Researcher: The target is a STAS domain-containing protein from Pseudomonadota: MDEHAPSGECCGSAAACVFAKALLARTAACELAQRSSLGEQELIVCGSPMARVDCATVAALLHERARFALRLPAPGRPLMHVHALRLQCGGLAALTEVMGGHADVHRLVAAAHERRGGLADLPWDRIVPTVAGWQPRRRAARRE

The starting binder is a nanobody: EVQLVESGGGLVQAGGSLRLSCVASGILSSLEVAAWYRQPPGNERDWVATIYGGYAMYADSVKGRFTVSRDNAKNTLYLQMNSLEPEDTATYYCWDILRQIWGQGTLVTVSS

Where do they meet?

Modeller: The structures and effects I describe are computed predictions, and real binding may differ. Numbering runs sequentially along each chain, not by an antibody scheme. The target offers a largely nonpolar helical face, with Val53, Ala56, Thr57, Ala60 and Leu61, followed by charged Glu64, Arg65 and Arg67. His113 and loops around Pro75 and Leu119 complete the site.

The binder's CDR2 reaches the Leu119 side through Tyr52 and Met57, while its CDR3 spans the helical face and the Pro75 loop. Its framework residues Tyr37 and Trp47 rest against target Glu64.

Researcher: In the first round, does the binder attach better after p.Met57Tyr?

Modeller: No, it is predicted to attach far less well. Met57 lies against target Leu61, Arg65, Ala120 and Trp124. Tyrosine gains target Leu119 but loses Arg65 and Trp124, and binder Tyr52 trades target Leu119 for Val53 and Asp54. The bulky ring may be displacing its neighbour.

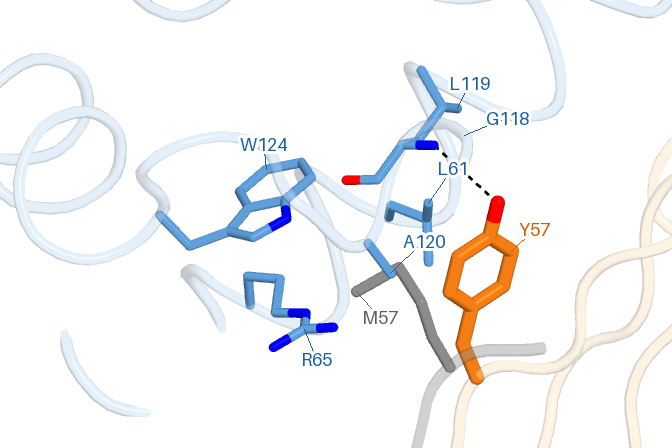
Substitution p.Met57Tyr, old side chain gray and new orange, with target residues including Leu61, Arg65 and Trp124 in blue. In every panel, a dashed line is a polar contact in that particular model; the text counts only contacts that most of the models share.

Researcher: True or false: relative to the starting design, p.Trp95Asp would favor binding.

Modeller: False; it is expected to disfavor binding strongly. Trp95 in CDR3 covers target Pro75 and Gly76, and the variant cannot be placed reliably. Aromatic rings pack well against proline, which a small, charged aspartate probably cannot mimic.

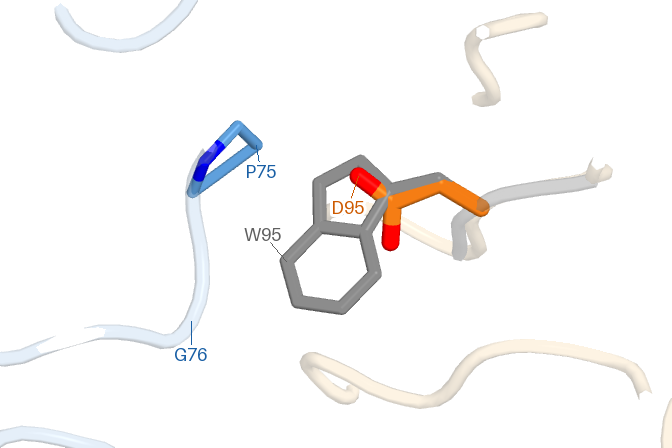
Substitution p.Trp95Asp, laid onto the earlier pose, with target Pro75 and Gly76.

Researcher: Is p.Met57Ser neutral for binding?

Modeller: No, it is predicted to be very detrimental. Serine hydrogen-bonds to target Arg65 but gives up methionine's packing, and binder Tyr52 leaves target His113. The polar bond seems a poor exchange for nonpolar contact.

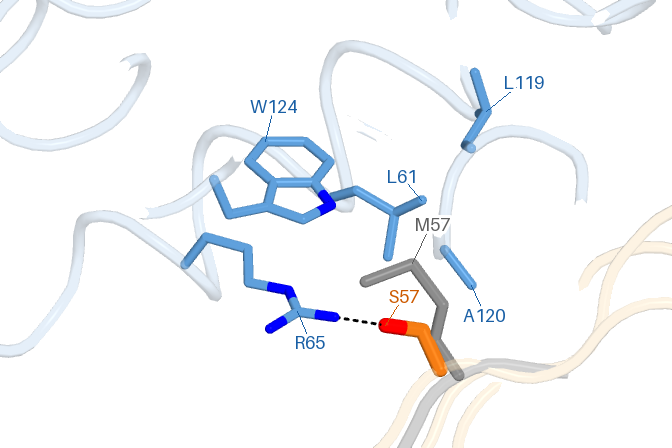
Substitution p.Met57Ser with target Leu61, Arg65 and Trp124.

Researcher: Is p.Val33Thr with p.Ile97Leu worth pursuing?

Modeller: No, modelled binding is far worse. In CDR1, Thr33 keeps valine's contact with target Thr57 and adds a hydrogen bond. In CDR3, Leu97 reaches target Ala56 and Thr57 as well as Ala60. These added contacts don't explain the loss.

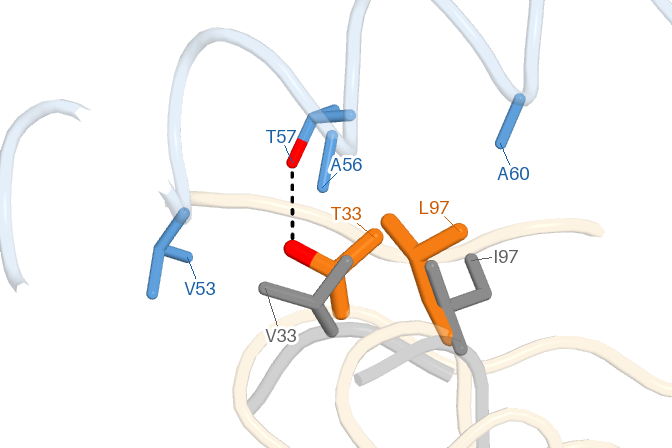
Substitutions p.Val33Thr and p.Ile97Leu with target Ala56, Thr57 and Ala60.

Researcher: Does the binder attach better after p.Leu28Gly and p.Met57Ile?

Modeller: Yes, predicted attachment improves, making this the best design so far. Position 28 in CDR1 has no lasting target contact either way. Ile57 keeps target Leu61 and Ala120, exchanging Arg65 and Trp124 for Leu119. A compact, branched side chain plausibly suits this nonpolar patch, though neither substitution is tested alone.

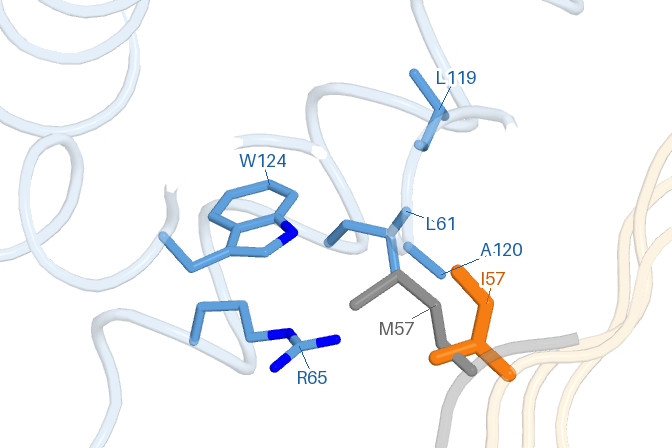
Substitution p.Met57Ile with target Leu61, Leu119 and Ala120.

Researcher: True or false: adding p.Val33Leu and p.Gln100Glu to that design would favor binding.

Modeller: False; computed binding is about the same, so neither is kept. Leu33 touches target Ala56 as well as Thr57, but binder Leu98 loses target Val53. CDR3 position 100 also gives up a faint contact with target Gly76. The gains and losses may cancel.

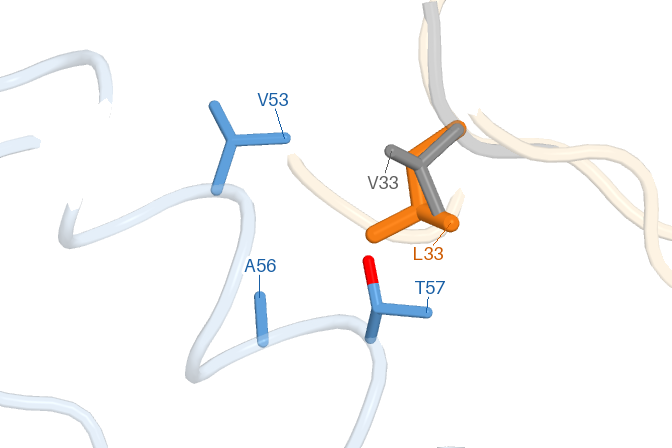
Substitution p.Val33Leu with target Val53, Ala56 and Thr57.

Researcher: Is p.Ile97Ala a neutral change?

Modeller: No, it is predicted to be highly detrimental. In the best design so far, Ile97 rests on target Ala56 and Ala60; with alanine, no dependable binding arrangement emerges. Those target side chains are so short that the binder probably has to supply the reach.

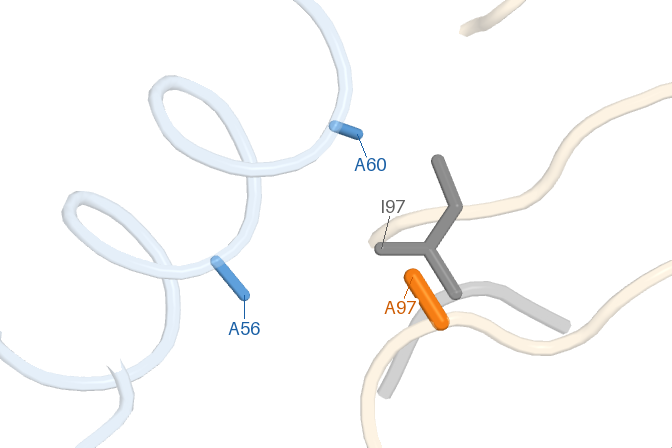
Substitution p.Ile97Ala with target Ala56 and Ala60.

Researcher: Is p.Tyr55Phe with p.Leu98Gly worth pursuing?

Modeller: No, it is expected to bind far worse. In CDR2, Tyr55 only grazes target Gly118, whereas phenylalanine settles against Gly117 and Gly118. In CDR3, Gly98 loses leucine's hold on target Val53 and merely brushes Arg52, though binder Val33 picks up target Val53. Losing the leucine may be costly, but either substitution could be responsible.

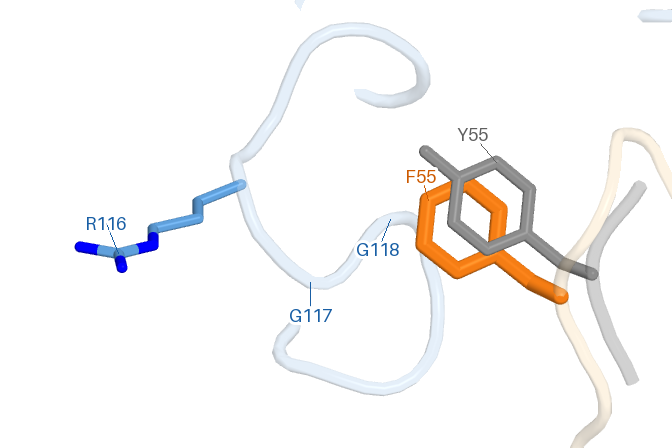
Substitution p.Tyr55Phe with target Arg116, Gly117 and Gly118.

Researcher: Does the binder attach better when p.Tyr55Phe comes with p.Ile57Leu?

Modeller: No, it is modelled to attach less well. Phe55 again lies against target Gly117 and Gly118, while Leu57 keeps target Leu61 and Ala120 but loses Leu119. Both rounds with Phe55 fare worse, so extra contact with those glycines may offer little.

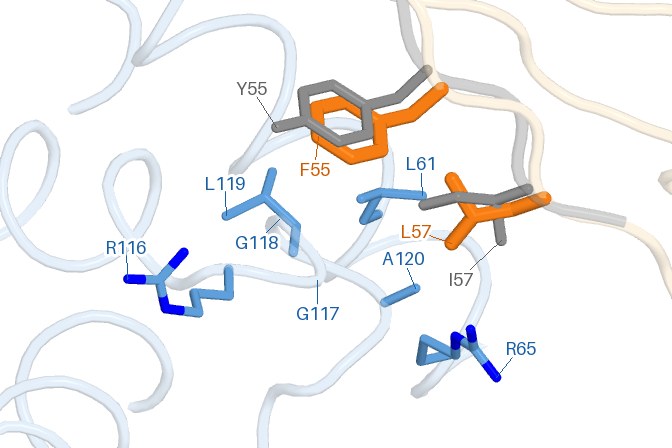
Substitutions p.Tyr55Phe and p.Ile57Leu with target Leu61, Gly118 and Leu119.

Researcher: True or false: p.Tyr55Gly would favor binding.

Modeller: True, as predicted, and it joins the best design so far. Tyrosine's glancing contact with target Gly118 disappears and glycine makes no stable replacement, so contacts don't explain the gain. Perhaps glycine lets CDR2 turn with less strain.

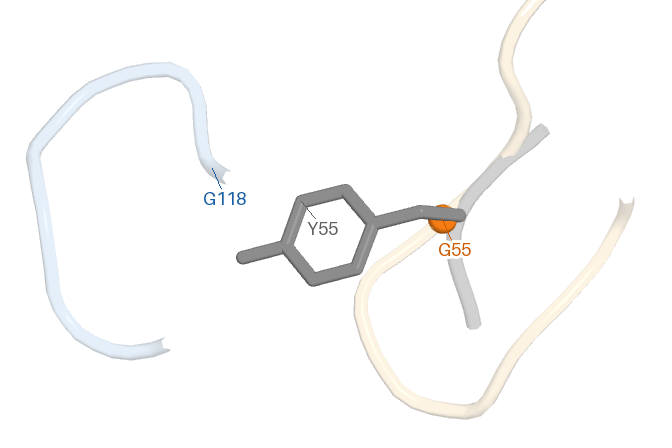
Substitution p.Tyr55Gly with target Gly118.

Researcher: Are p.Ile57Thr and p.Gln100Gly together neutral?

Modeller: No, they are computed to be detrimental. Thr57 keeps target Leu61 and Ala120, loses Leu119 and hydrogen-bonds to Arg65, which binder Trp47 now touches too. Gly100 loses the light touch on target Gly76. As with serine, a hydroxyl at binder position 57 may suit the nonpolar patch poorly.

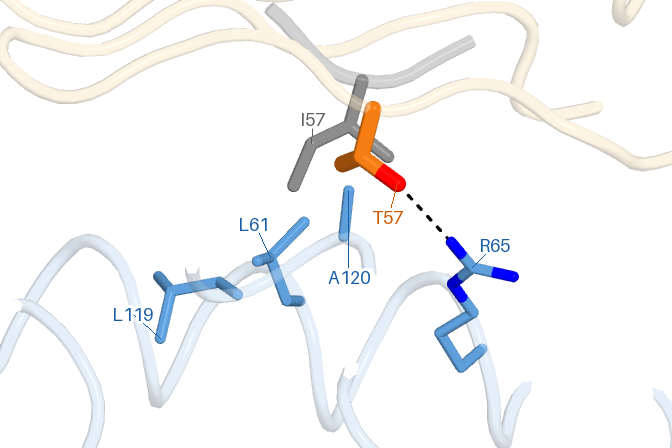
Substitution p.Ile57Thr with target Leu61, Arg65 and Ala120.

Researcher: Is the variant with p.Ile57Pro, p.Ile97Val and p.Gln100Lys worth pursuing?

Modeller: Yes, it is predicted to bind better, and all three enter the best design so far. Pro57 holds target Leu61 and Ala120 without Leu119. Val97 only skims target Ala56 and Ala60, where isoleucine packed against Ala60, and Lys100 makes no persistent contact. Binder Trp47 gains target Arg65, but it also does that in the previous round. Proline might stiffen CDR2 usefully, though no single substitution can be credited.

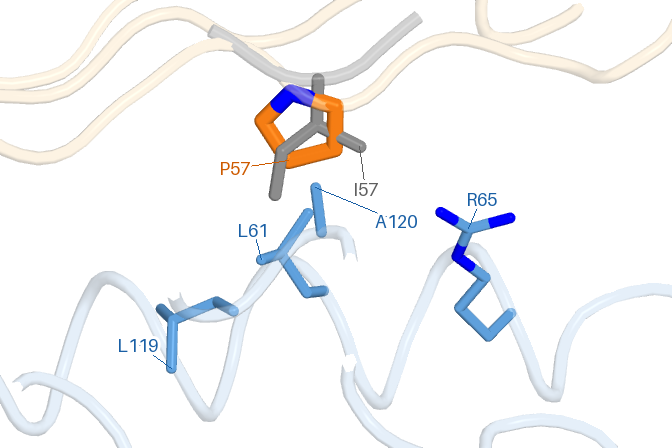
Substitution p.Ile57Pro with target Leu61, Leu119 and Ala120.

Researcher: Does the binder attach better after p.Tyr52Pro?

Modeller: No, expected attachment is weaker. Tyr52 lies against target Thr57, His113 and Leu119 and hydrogen-bonds to the Leu119 backbone. Proline hardly reaches target Val53 and Thr57. Other contacts shift too: binder Glu32 and Val33 replace Leu98 on target Val53, and binder Trp102 loses its hydrogen bond to the backbone of target Pro75. Tyrosine apparently bridges helix and loop as proline cannot.

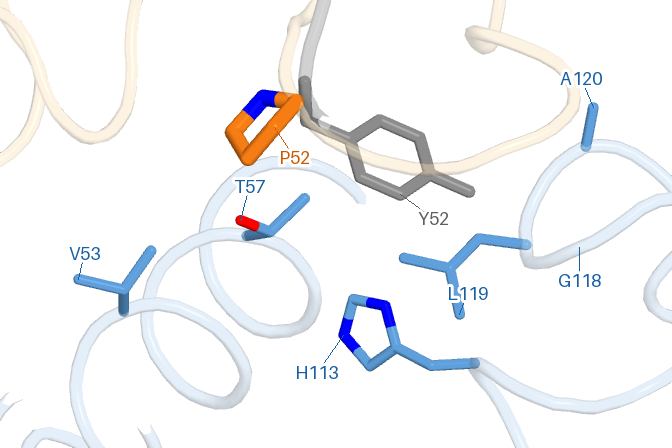
Substitution p.Tyr52Pro with target Thr57, His113 and Leu119.

Researcher: True or false: p.Glu32Asp, p.Tyr52Asp and p.Leu98Val together would favor binding.

Modeller: False; predicted binding falls sharply, and the binder's placement becomes uncertain. The Tyr52 ring is gone, and both Leu98, which rests on target Val53, and CDR1's Glu32, which grazes it, are shortened. Lost packing is a plausible cause.

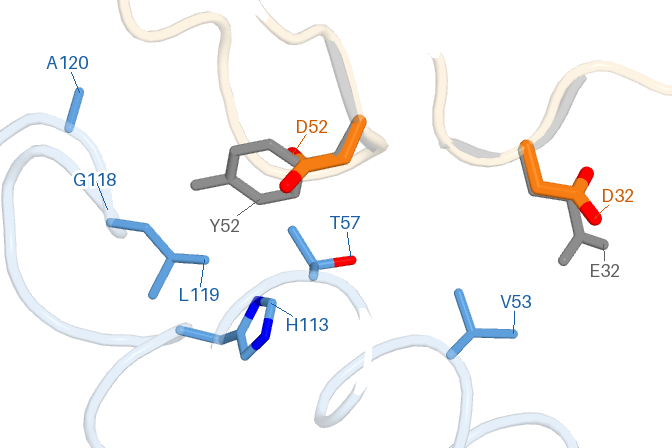
Substitutions p.Tyr52Asp and p.Glu32Asp, laid onto the earlier pose, with target Val53, His113 and Leu119.

Researcher: Is the combination of p.Val33Ile, p.Tyr58Leu and p.Trp95Leu neutral?

Modeller: No, it is modelled as very detrimental, with no reliable complex. Beforehand, Val33 meets target Thr57, Tyr58 in CDR2 brushes target Arg65, and Trp95 covers target Pro75 and Gly76. The earlier aspartate result makes losing tryptophan a suspect, though this round doesn't isolate it.

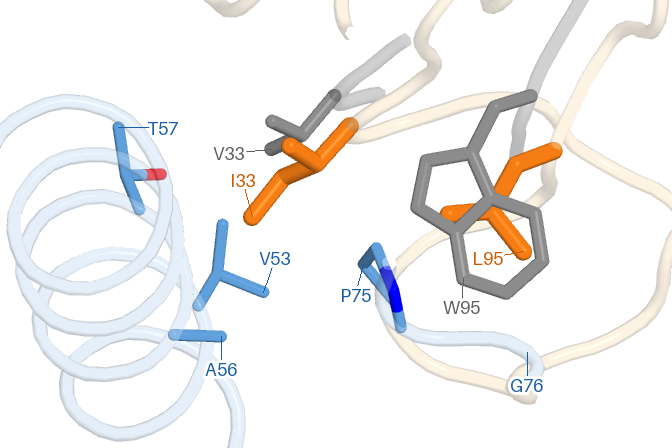
Substitutions p.Val33Ile and p.Trp95Leu with target Thr57, Pro75 and Gly76.

Researcher: Is the variant with p.Val33Pro, p.Pro57Met and p.Lys100Glu worth pursuing?

Modeller: Not for binding, which is predicted to be about unchanged, so it is set aside. Pro33 still meets target Thr57, and Met57 regains target Arg65 and Trp124, while binder Trp47 and Leu98 lose target Arg65 and Val53 respectively. Binder position 100 stays unengaged with either charge. Methionine evidently remains workable in this combination.

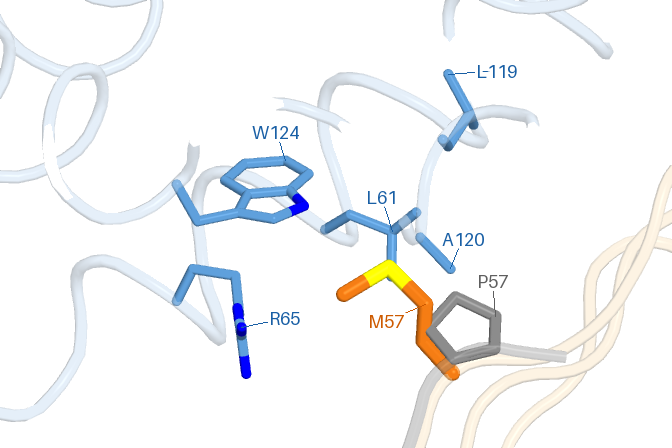
Substitution p.Pro57Met with target Leu61, Arg65 and Trp124.

Researcher: Does the binder attach better after p.Tyr52Arg and p.Tyr58Val?

Modeller: No, computed attachment is far weaker, and the new contacts are too uncertain to describe. Tyr58 only brushes target Arg65, so I suspect the flexible, charged arginine, which replaces a ring fitted against target Thr57, His113 and Leu119. Valine could also contribute.

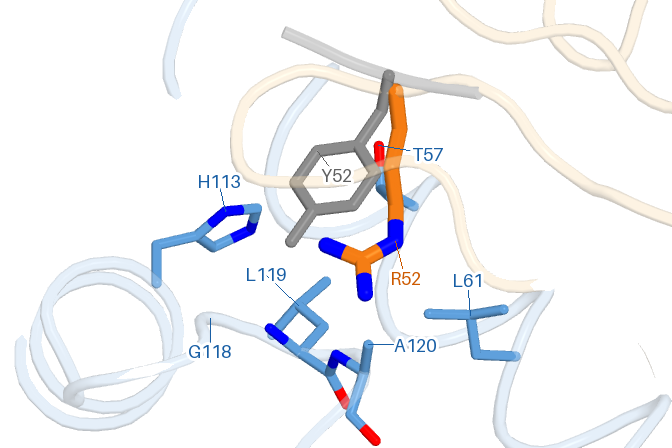
Substitution p.Tyr52Arg, laid onto the earlier pose, with target Thr57, His113 and Leu119.

Researcher: True or false: p.Tyr52Trp, p.Tyr58Arg and p.Val97Ala would favor binding.

Modeller: False; they are expected to disfavor it strongly, leaving no trustworthy pose. Tryptophan lacks the hydroxyl of Tyr52, arginine brings positive charge near target Arg65, and alanine shortens the reach toward target Ala56 and Ala60. Since Ala97 alone fares badly earlier, this says little about tryptophan itself.

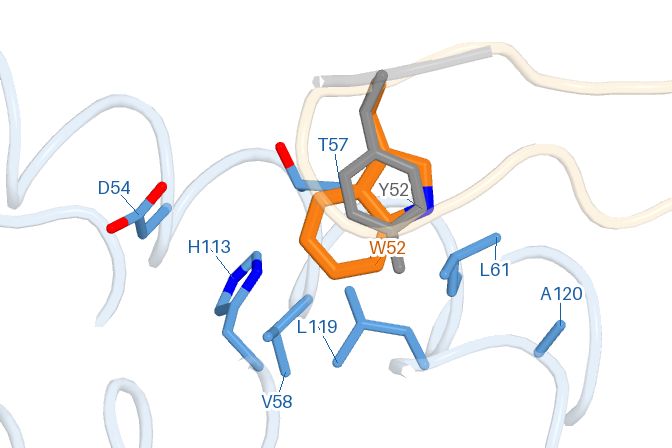
Substitution p.Tyr52Trp, laid onto the earlier pose, with target Thr57, His113 and Leu119.

Researcher: Which design is best overall?

Modeller: The one carrying p.Leu28Gly, p.Tyr55Gly, p.Met57Pro, p.Ile97Val and p.Gln100Lys: EVQLVESGGGLVQAGGSLRLSCVASGIGSSLEVAAWYRQPPGNERDWVATIYGGGAPYADSVKGRFTVSRDNAKNTLYLQMNSLEPEDTATYYCWDVLRKIWGQGTLVTVSS

It is predicted to bind far better than the start, with a confidently modelled interface.

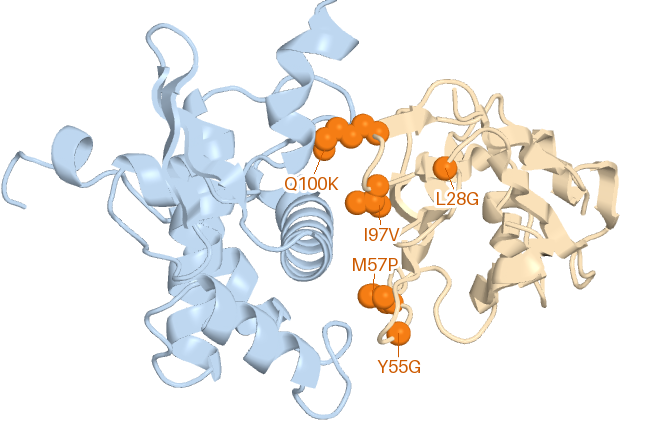
The final complex, target pale blue and binder pale orange, with side chains that differ from the start as orange spheres.

Researcher: What does this target want from a binder?

Modeller: The predictions favor two aromatic anchors on the binder: Tyr52 against target Thr57, His113 and Leu119, and Trp95 over target Pro75 and Gly76. Binder Val33 and Leu98 add nonpolar contact with target Thr57 and Val53. The framework, untested here, contributes too: Tyr37 hydrogen-bonds to target Glu64, Trp47 lies against target Glu64 and Arg65, Glu44 forms a salt bridge with target Arg67, and Trp102 holds target Pro75.

At binder position 57, the favored designs have nonpolar proline, isoleucine or methionine. Shape probably matters as well, since the variant containing leucine falls behind. The predictions also favor glycine at 55 and valine or isoleucine at 97.

They argue against replacing either anchor, trimming position 97 to alanine, or putting tyrosine or a small polar residue at 57. Extra contacts alone are a poor guide, since several variants gain a hydrogen bond yet are predicted to bind worse.